Nanobody variants against the sulfurtransferase TusA

A phenylalanine near the N-terminus of TusA, the only aromatic residue in that stretch of chain, marks the site considered here. It comes just ahead of a short strand, with a helix nearby.

Target sequence: MSVEFSLSVDARKMNCPLPILKMKRAIDTLEIGQNLELIATDPGSVADVNAWCRQTKHELLSEKQEGIEYFFYVKKTH

Starting nanobody: QVQLQESGGGLVQAGGSLRLSCAASGSGLKIKSDGWYRQAPGKQRELLASITRGGRTDYADSVKDRFTISRDNAKNTVYLQINSLKPEDTAVYYCNSLREIAEDIYRNYWGQGTQVTVSS

Modelled complex:
Amino acid sequence: MSVEFSLSVDARKMNCPLPILKMKRAIDTLEIGQNLELIATDPGSVADVNAWCRQTKHELLSEKQEGIEYFFYVKKTH
Amino acid sequence: QVQLQESGGGLVQAGGSLRLSCAASGSGLKIKSDGWYRQAPGKQRELLASITRGGRTDYADSVKDRFTISRDNAKNTVYLQINSLKPEDTAVYYCNSLREIAEDIYRNYWGQGTQVTVSS
């Protein structure tokens, strides 16, 4: 299962809230309908990304974990 | 700006082979990885193979014994050798290149696609 994305944000060197802040800035550079990949290692990112997508109405397309790495795929809806 | 152009697609009999090419032009942005995807009618785009800047490759289980990705850095070209083709391999094949545009931020560049049609 693979998600097409236009940008990838490597936030593996960051702790909350930095992954969300970097994702927010990156998604602002996308066009509506384009997807972003966020890669994080802070386990708090799971709750943070889910909450952020609910608050902003951007669509969380999928999430997965590979070892200590968390992958999030977010569609810019507006 | 990076531009990608696929070539090498076409009509081929089942059991046959094709070599797809993806030529990159434009900027010298640092490659993180290159890849090949396909999309059949009515299906989502599927990752087939990837190759990192350092040359490590990864393949989808569905194609790993039949498909081979390689890169010629001197020609700025990525290849996908697709062997033992089956009708279910019929799809538009896309290459991509993930390039560093800022620290820890990578932009995914896509080609326009090349049609592969496998007849029985």

Every structure and outcome below is a computed prediction, and nothing has been measured. Residues are numbered sequentially along each chain, without an antibody numbering scheme.

In the starting model, the binder's CDR3 runs alongside the target's strand. Binder residues D104, Y106 and N108 make main-chain hydrogen bonds with target D10, S8 and S6 respectively, while framework R45 forms a salt bridge with target E4. Each variant is built on the best design so far, the incumbent, and compared with it. All changes are in the binder.

Variant 1. I101G and Y106S shrink two CDR3 side chains. I101 grazes target L7, and Y106 rests against target S8. The I101G/Y106S form of the binder is predicted to grip the target less tightly, and is dropped. G101 has no lasting contact, while S106 keeps only the main-chain bond to S8. Lost packing or a floppier loop could be responsible, but the two changes cannot be separated.

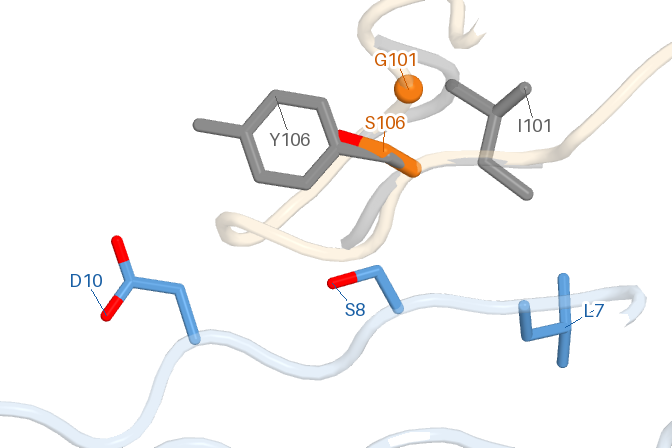
Y106S and I101G near target L7, S8 and D10, with old side chains gray, new ones orange and target residues blue. Each close-up shows one of several predicted models, with close polar atoms joined by dashes; some don't hold up in repeat predictions, and the text doesn't count them.

Variant 2. D104L replaces a CDR3 aspartate that lies against target D10 and K22, close to the like charge of D10. Put simply, D104L makes the modelled binder stick to the target just as before, so the incumbent stays. Leucine keeps the main-chain bond and packing with D10 but no longer reaches K22. Relief from repulsion may be offset by losing a favorable neighbor in the lysine.

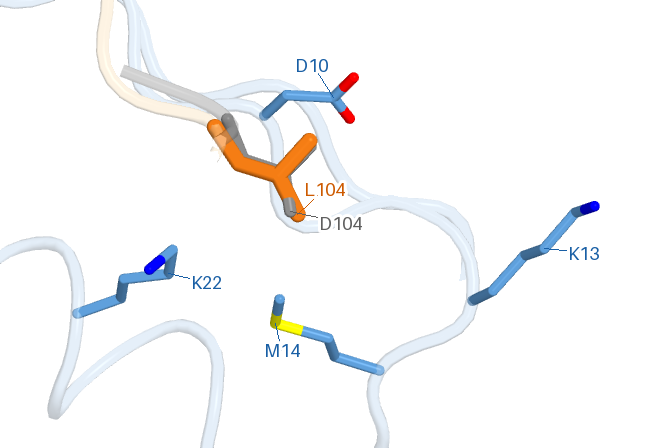
D104L with target D10, K13, M14 and K22.

Variant 3. L98A and D104S shorten a CDR3 leucine that brushes target F5 and S8, and the aspartate beside target D10 and K22. Predicted affinity, with the incumbent as reference, decreases, and neither change is kept. A98 falls out of steady contact, S104 holds D10 but not K22, and binder N108 stops packing against F5 and S6. L98 may help seat this end of the loop, though its change is not isolated.

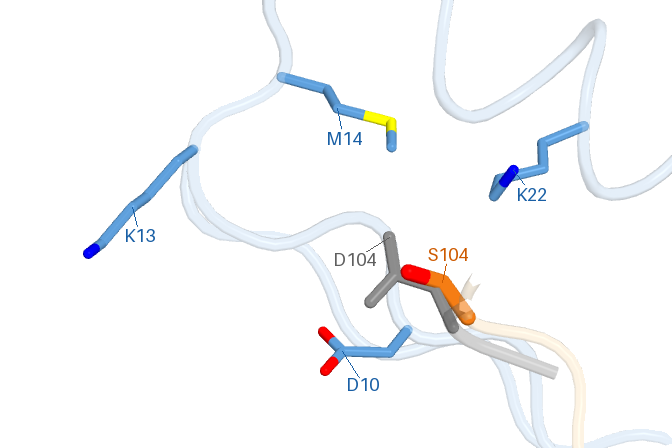
D104S with target D10, K13, M14 and K22.

Variant 4. I105E and N108S both fall in CDR3. I105 lightly touches target L7, S8 and K22, while N108 lies against target F5 and S6 and hydrogen bonds to their backbone. This form is predicted to grip the target far less tightly and is discarded. The model cannot place it reliably, so there are no new contacts to read. A charge beside the nonpolar L7 is a plausible cause, but N108S may contribute.

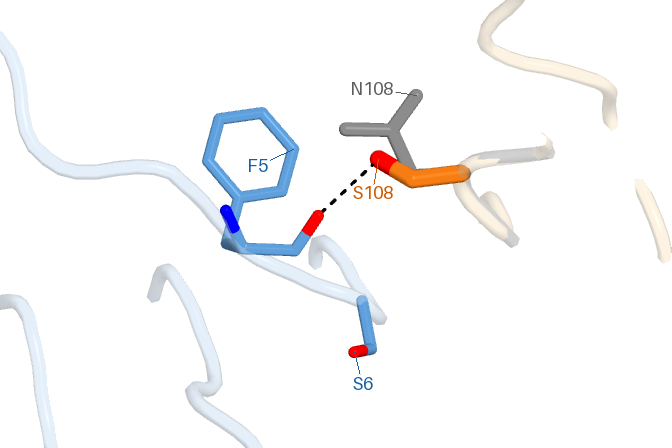
N108S with target F5 and S6.

Variant 5. I105D alone puts an acid in place of the isoleucine near target L7, S8 and K22. Put simply, the binder is expected to stick far less tightly, and I105 stays. Again no trustworthy binding arrangement emerges. Despite its light contacts, this position appears to need a nonpolar side chain: stripping water from a carboxylate beside L7 would be costly, and K22 seemingly does not compensate.

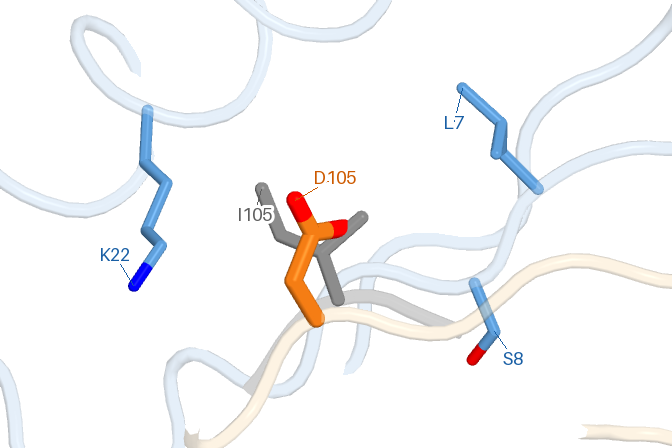
I105D, laid onto the earlier design's pose, with target L7, S8 and K22.

Variant 6. K32N removes a CDR1 positive charge near target R12, and E103D shortens a CDR3 acid that has a backbone hydrogen bond to target K22. Predicted affinity relative to the incumbent is maintained, and the changes are not adopted. N32 makes no persistent contact, and D103 retains the bond to K22. The like charges at R12 probably cost little, and a bond made through the backbone need not depend on side-chain length.

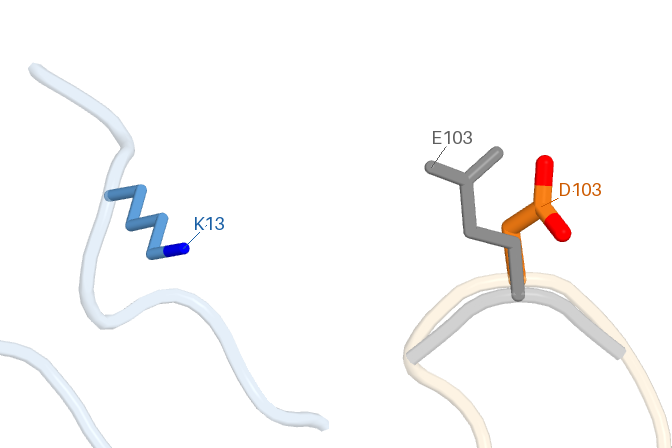
E103D with target K13.

Variant 7. Y106W enlarges the ring resting on target S8, and N108S shortens the side chain at target F5 and S6. The Y106W/N108S form is predicted to grip less tightly and is set aside. Tryptophan extends its packing to D10 and serine preserves the asparagine's contacts, but binder E103 loses its bond to K22. The larger ring may nudge the loop, although either change could be at fault. Added contact does not guarantee a predicted gain.

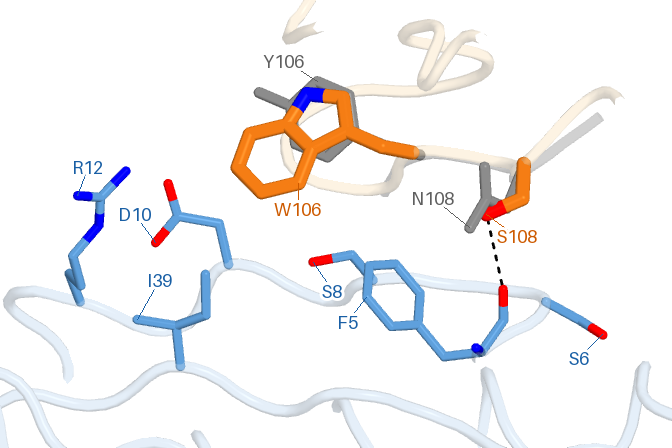
Y106W and N108S with target F5, S6, S8, D10, R12 and I39.

Variant 8. N108T alters only the asparagine that lies against target F5 and S6 and bonds to their backbone. Put simply, N108T is predicted to make the binder stick more tightly, and this becomes the incumbent. Threonine keeps the hydrogen bonds and the packing against S6, while giving up packing against F5. The contacts alone do not explain the gain. Threonine's branched side chain favors an extended backbone, which may steady the pairing with the target.

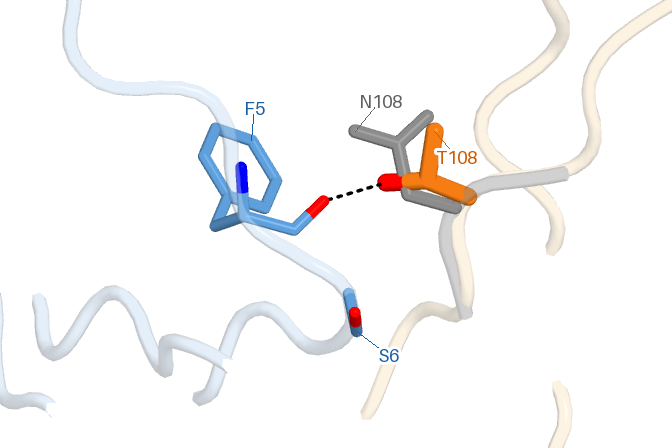
N108T with target F5 and S6.

Variant 9. R107S trims a CDR3 arginine that leans on target L7. Computed affinity against the incumbent decreases, so R107 remains. Serine only skims S6 and L7, and binder I105 loses its packing against K22. The arginine's long aliphatic stem probably helps cover L7 and support the neighboring loop.

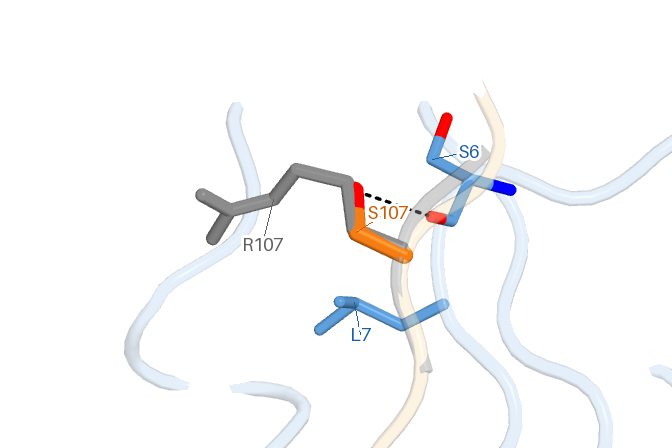
R107S with target S6 and L7.

Variant 10. D104G and Y106A strip back two side chains. In the incumbent, D104 sits against the like-charged target D10 and forms a salt bridge with target K22, while Y106 rests on target S8. The D104G/Y106A form is predicted to grip more tightly, and both changes carry forward. Only the main-chain bonds to D10 and S8 remain at these positions, and binder E103 loses its bond to K22. Less repulsion and bulk may let the backbones pair more comfortably, but neither change can be credited alone.

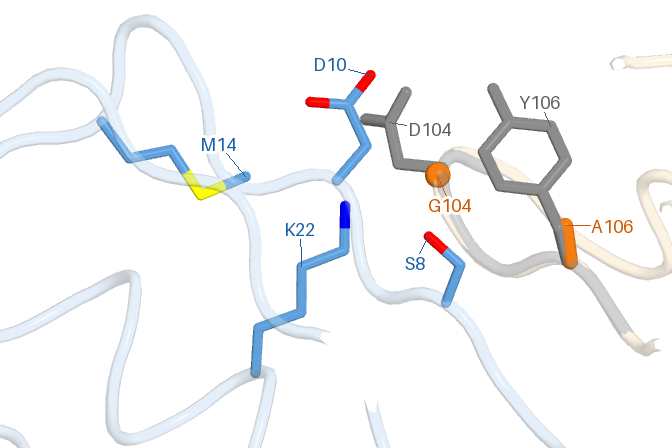
D104G and Y106A with target S8, D10, M14 and K22.

Variant 11. T108H puts a ring in place of the threonine that touches target S6 and hydrogen bonds to the backbone of F5 and S6. Put simply, the modelled binder sticks far less tightly, and T108 stays. Histidine lies against F5 and keeps the main-chain bond to S6, but the bond to F5 disappears. Framework W110 of the binder also loses its packing against target E4. The ring seems to fit poorly here, disturbing the adjoining framework contact.

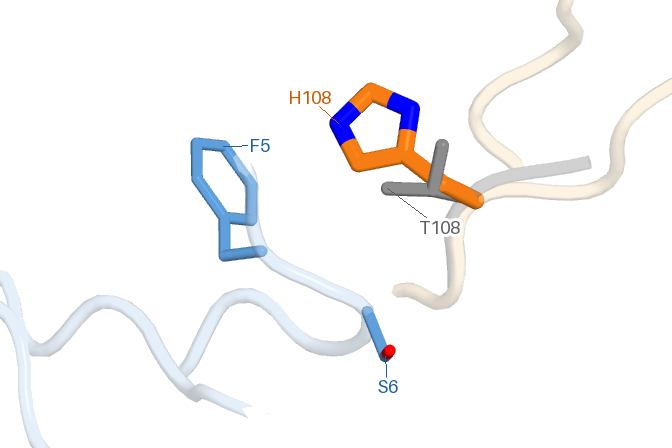
T108H with target F5 and S6.

Variant 12. L98F enlarges the leucine that now sits against target F5. Predicted affinity decreases from the incumbent's, and the change is rejected. Phenylalanine touches both F5 and S8, and binder R107 gains a hydrogen bond to target T29, but binder W110 comes away from E4. The extra bulk may shift the binder at a cost that outweighs the new contacts.

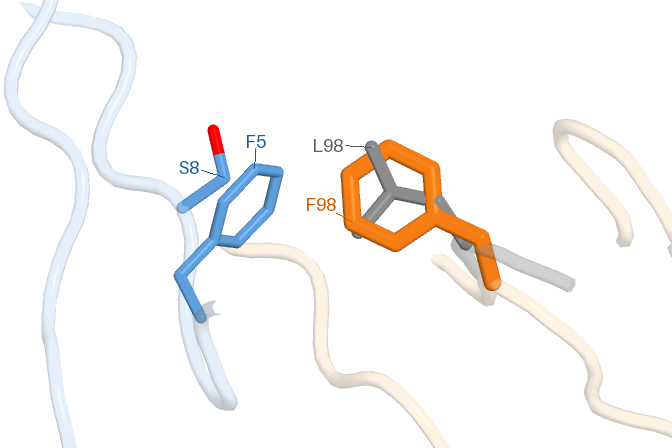
L98F with target F5 and S8.

Variant 13. G104D restores the acid where glycine has only a main-chain bond to target D10, and T108A removes the hydroxyl-bearing side chain next to target F5 and S6. This form is predicted to grip far less tightly and is discarded. D104 regains the K22 salt bridge along with the repulsion from D10. A108 stays against S6 but loses the bond to F5, and framework L47 gains a backbone bond to target S2. The returning repulsion and the missing F5 bond could both contribute.

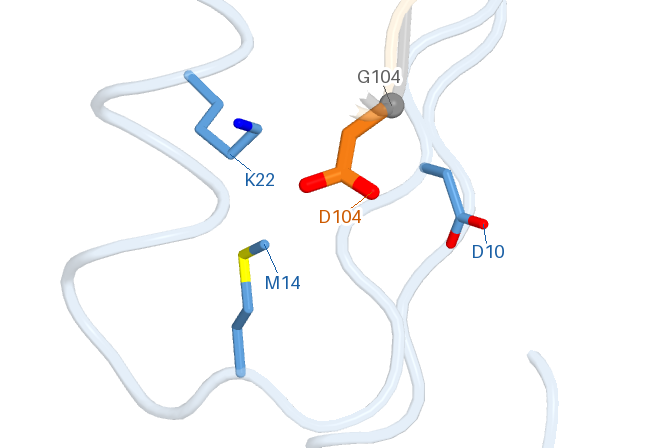
G104D with target D10, M14 and K22.

Variant 14. L98Y enlarges the leucine against target F5, and A106I enlarges the alanine whose backbone pairs with target S8. Put simply, the pair is expected to make the binder stick far less tightly, and neither is kept. Y98 still touches F5, and I106 adds packing against S8, so the contacts do not account for the drop. Crowding is a reasonable guess, consistent with L98F.

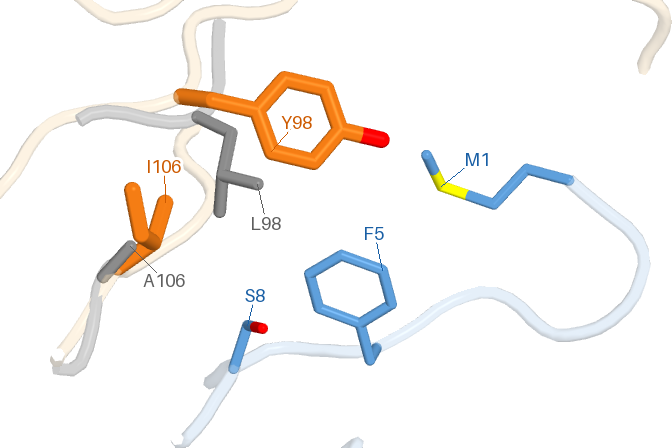
A106I and L98Y with target M1, F5 and S8.

Variant 15. G104D and T108H replace the glycine paired with target D10 and the threonine bonded to target F5 and S6. Modelled affinity falls far below the incumbent's, and the variant is dropped. D104 again bridges to K22 while lying near the charge of D10. H108 loses the F5 bond, and binder W110 leaves E4. T108H alone already produces a large predicted loss, so this says little about the aspartate except that it offers no rescue.

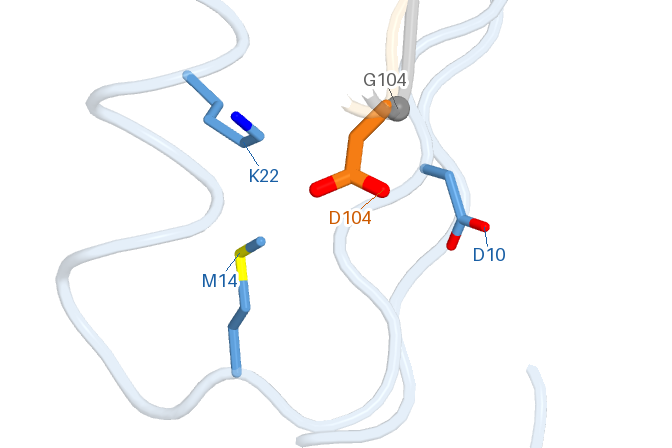
G104D with target D10, M14 and K22.

Variant 16. I105V shortens an isoleucine now nestled against target L7, V9 and K22, and T108K lengthens the residue bonded to target F5 and S6. The I105V/T108K form is predicted to grip less tightly, so the incumbent stands. Valine reaches only L7. Lysine lies against F5 and S6 without the hydrogen bond to F5, and target E4 loses both its salt bridge with binder R45 and its contact with W110. The disruption resembles that of T108H, though the smaller valine may share responsibility.

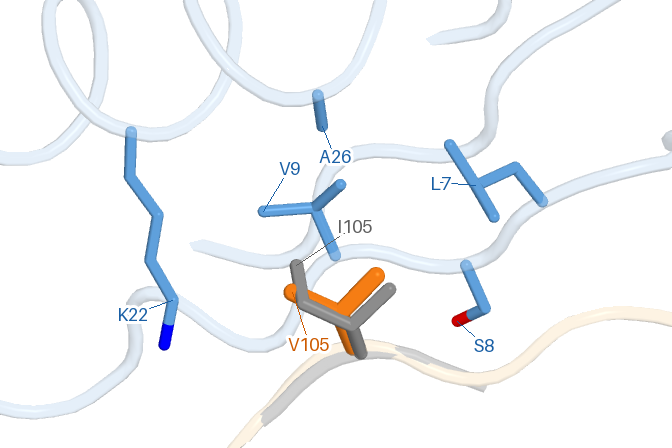
I105V with target L7, S8, V9, K22 and A26.

Variant 17. G104R adds a long basic side chain where only the backbone meets target D10, and I105L reshapes the residue against target L7, V9 and K22. Put simply, the pair is predicted to make the binder stick more tightly, giving a new incumbent. R104 keeps the main-chain bond, forms a salt bridge with D10, hydrogen bonds to the backbone of D10 and R12, and lies against D10 and M14. L105 retains only L7. Charge complementarity with D10 is an attractive explanation, but neither change is tested alone.

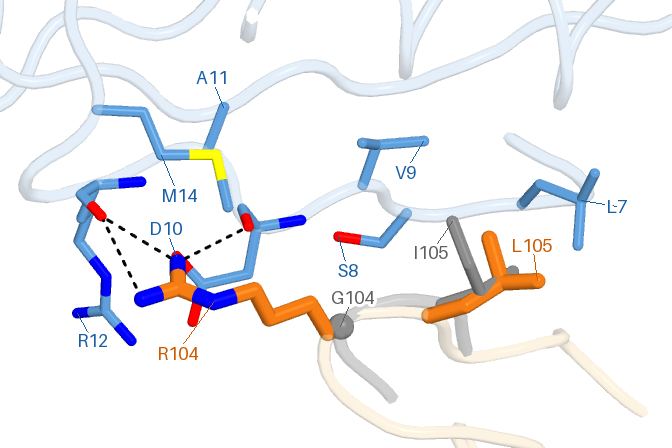
G104R and I105L with target L7, S8, V9, D10, A11, R12 and M14.

Variant 18. R107T replaces the arginine, which in this incumbent only brushes target S6 and L7. Predicted affinity relative to the incumbent decreases, and R107 is retained. Threonine gains a hydrogen bond to the S6 backbone, while binder T108 shifts its packing from S6 to F5. As with serine, a short polar residue seems a poor substitute, although the arginine's faint contacts leave the reason uncertain.

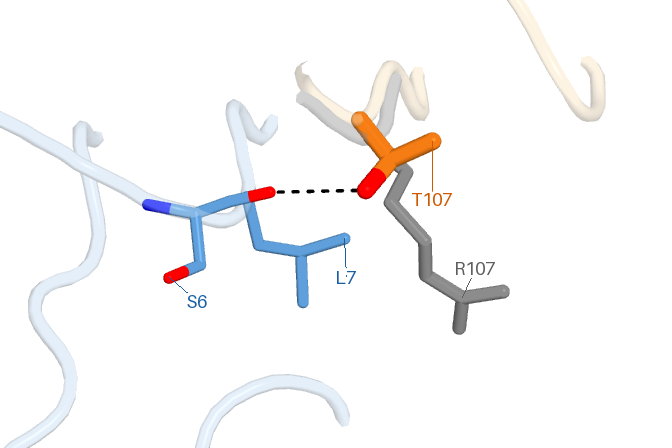
R107T with target S6 and L7.

The best design overall is variant 17, which differs from the start by D104R, I105L, Y106A and N108T. It is predicted to bind far more tightly than the starting nanobody, and its interface is modelled with confidence.

Final sequence: QVQLQESGGGLVQAGGSLRLSCAASGSGLKIKSDGWYRQAPGKQRELLASITRGGRTDYADSVKDRFTISRDNAKNTVYLQINSLKPEDTAVYYCNSLREIAERLARTYWGQGTQVTVSS

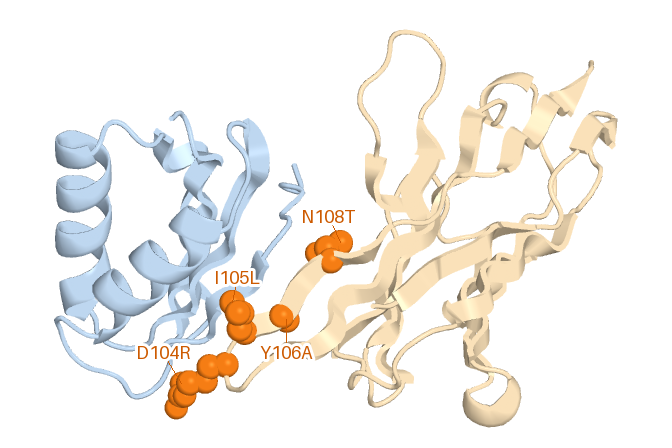
The final complex, with the target pale blue, the binder pale orange and side chains that differ from the start as orange spheres.

For this target, the predictions favor a CDR3 that pairs backbone to backbone with target D10, S8 and S6 through binder positions 104, 106 and 108. At 108 they favor threonine, which is compact, suits an extended chain and hydrogen bonds to the backbone of target F5. At 104 they favor arginine, complementing target D10 and reaching R12 and M14, alongside a nonpolar leucine at 105 against target L7. Alanine suffices at 106. The changes at 104, 105 and 106 enter in pairs, so their individual shares are uncertain.

The predictions also favor keeping binder L98 against target F5, the long arginine at 107, and framework R45 and W110 at target E4. They disfavor acids at 105, aromatic rings at 98, short polar residues at 107 and histidine at 108. Lysine or alanine at 108, and tryptophan or isoleucine at 106, also look unpromising, though they appear only in combination with other changes.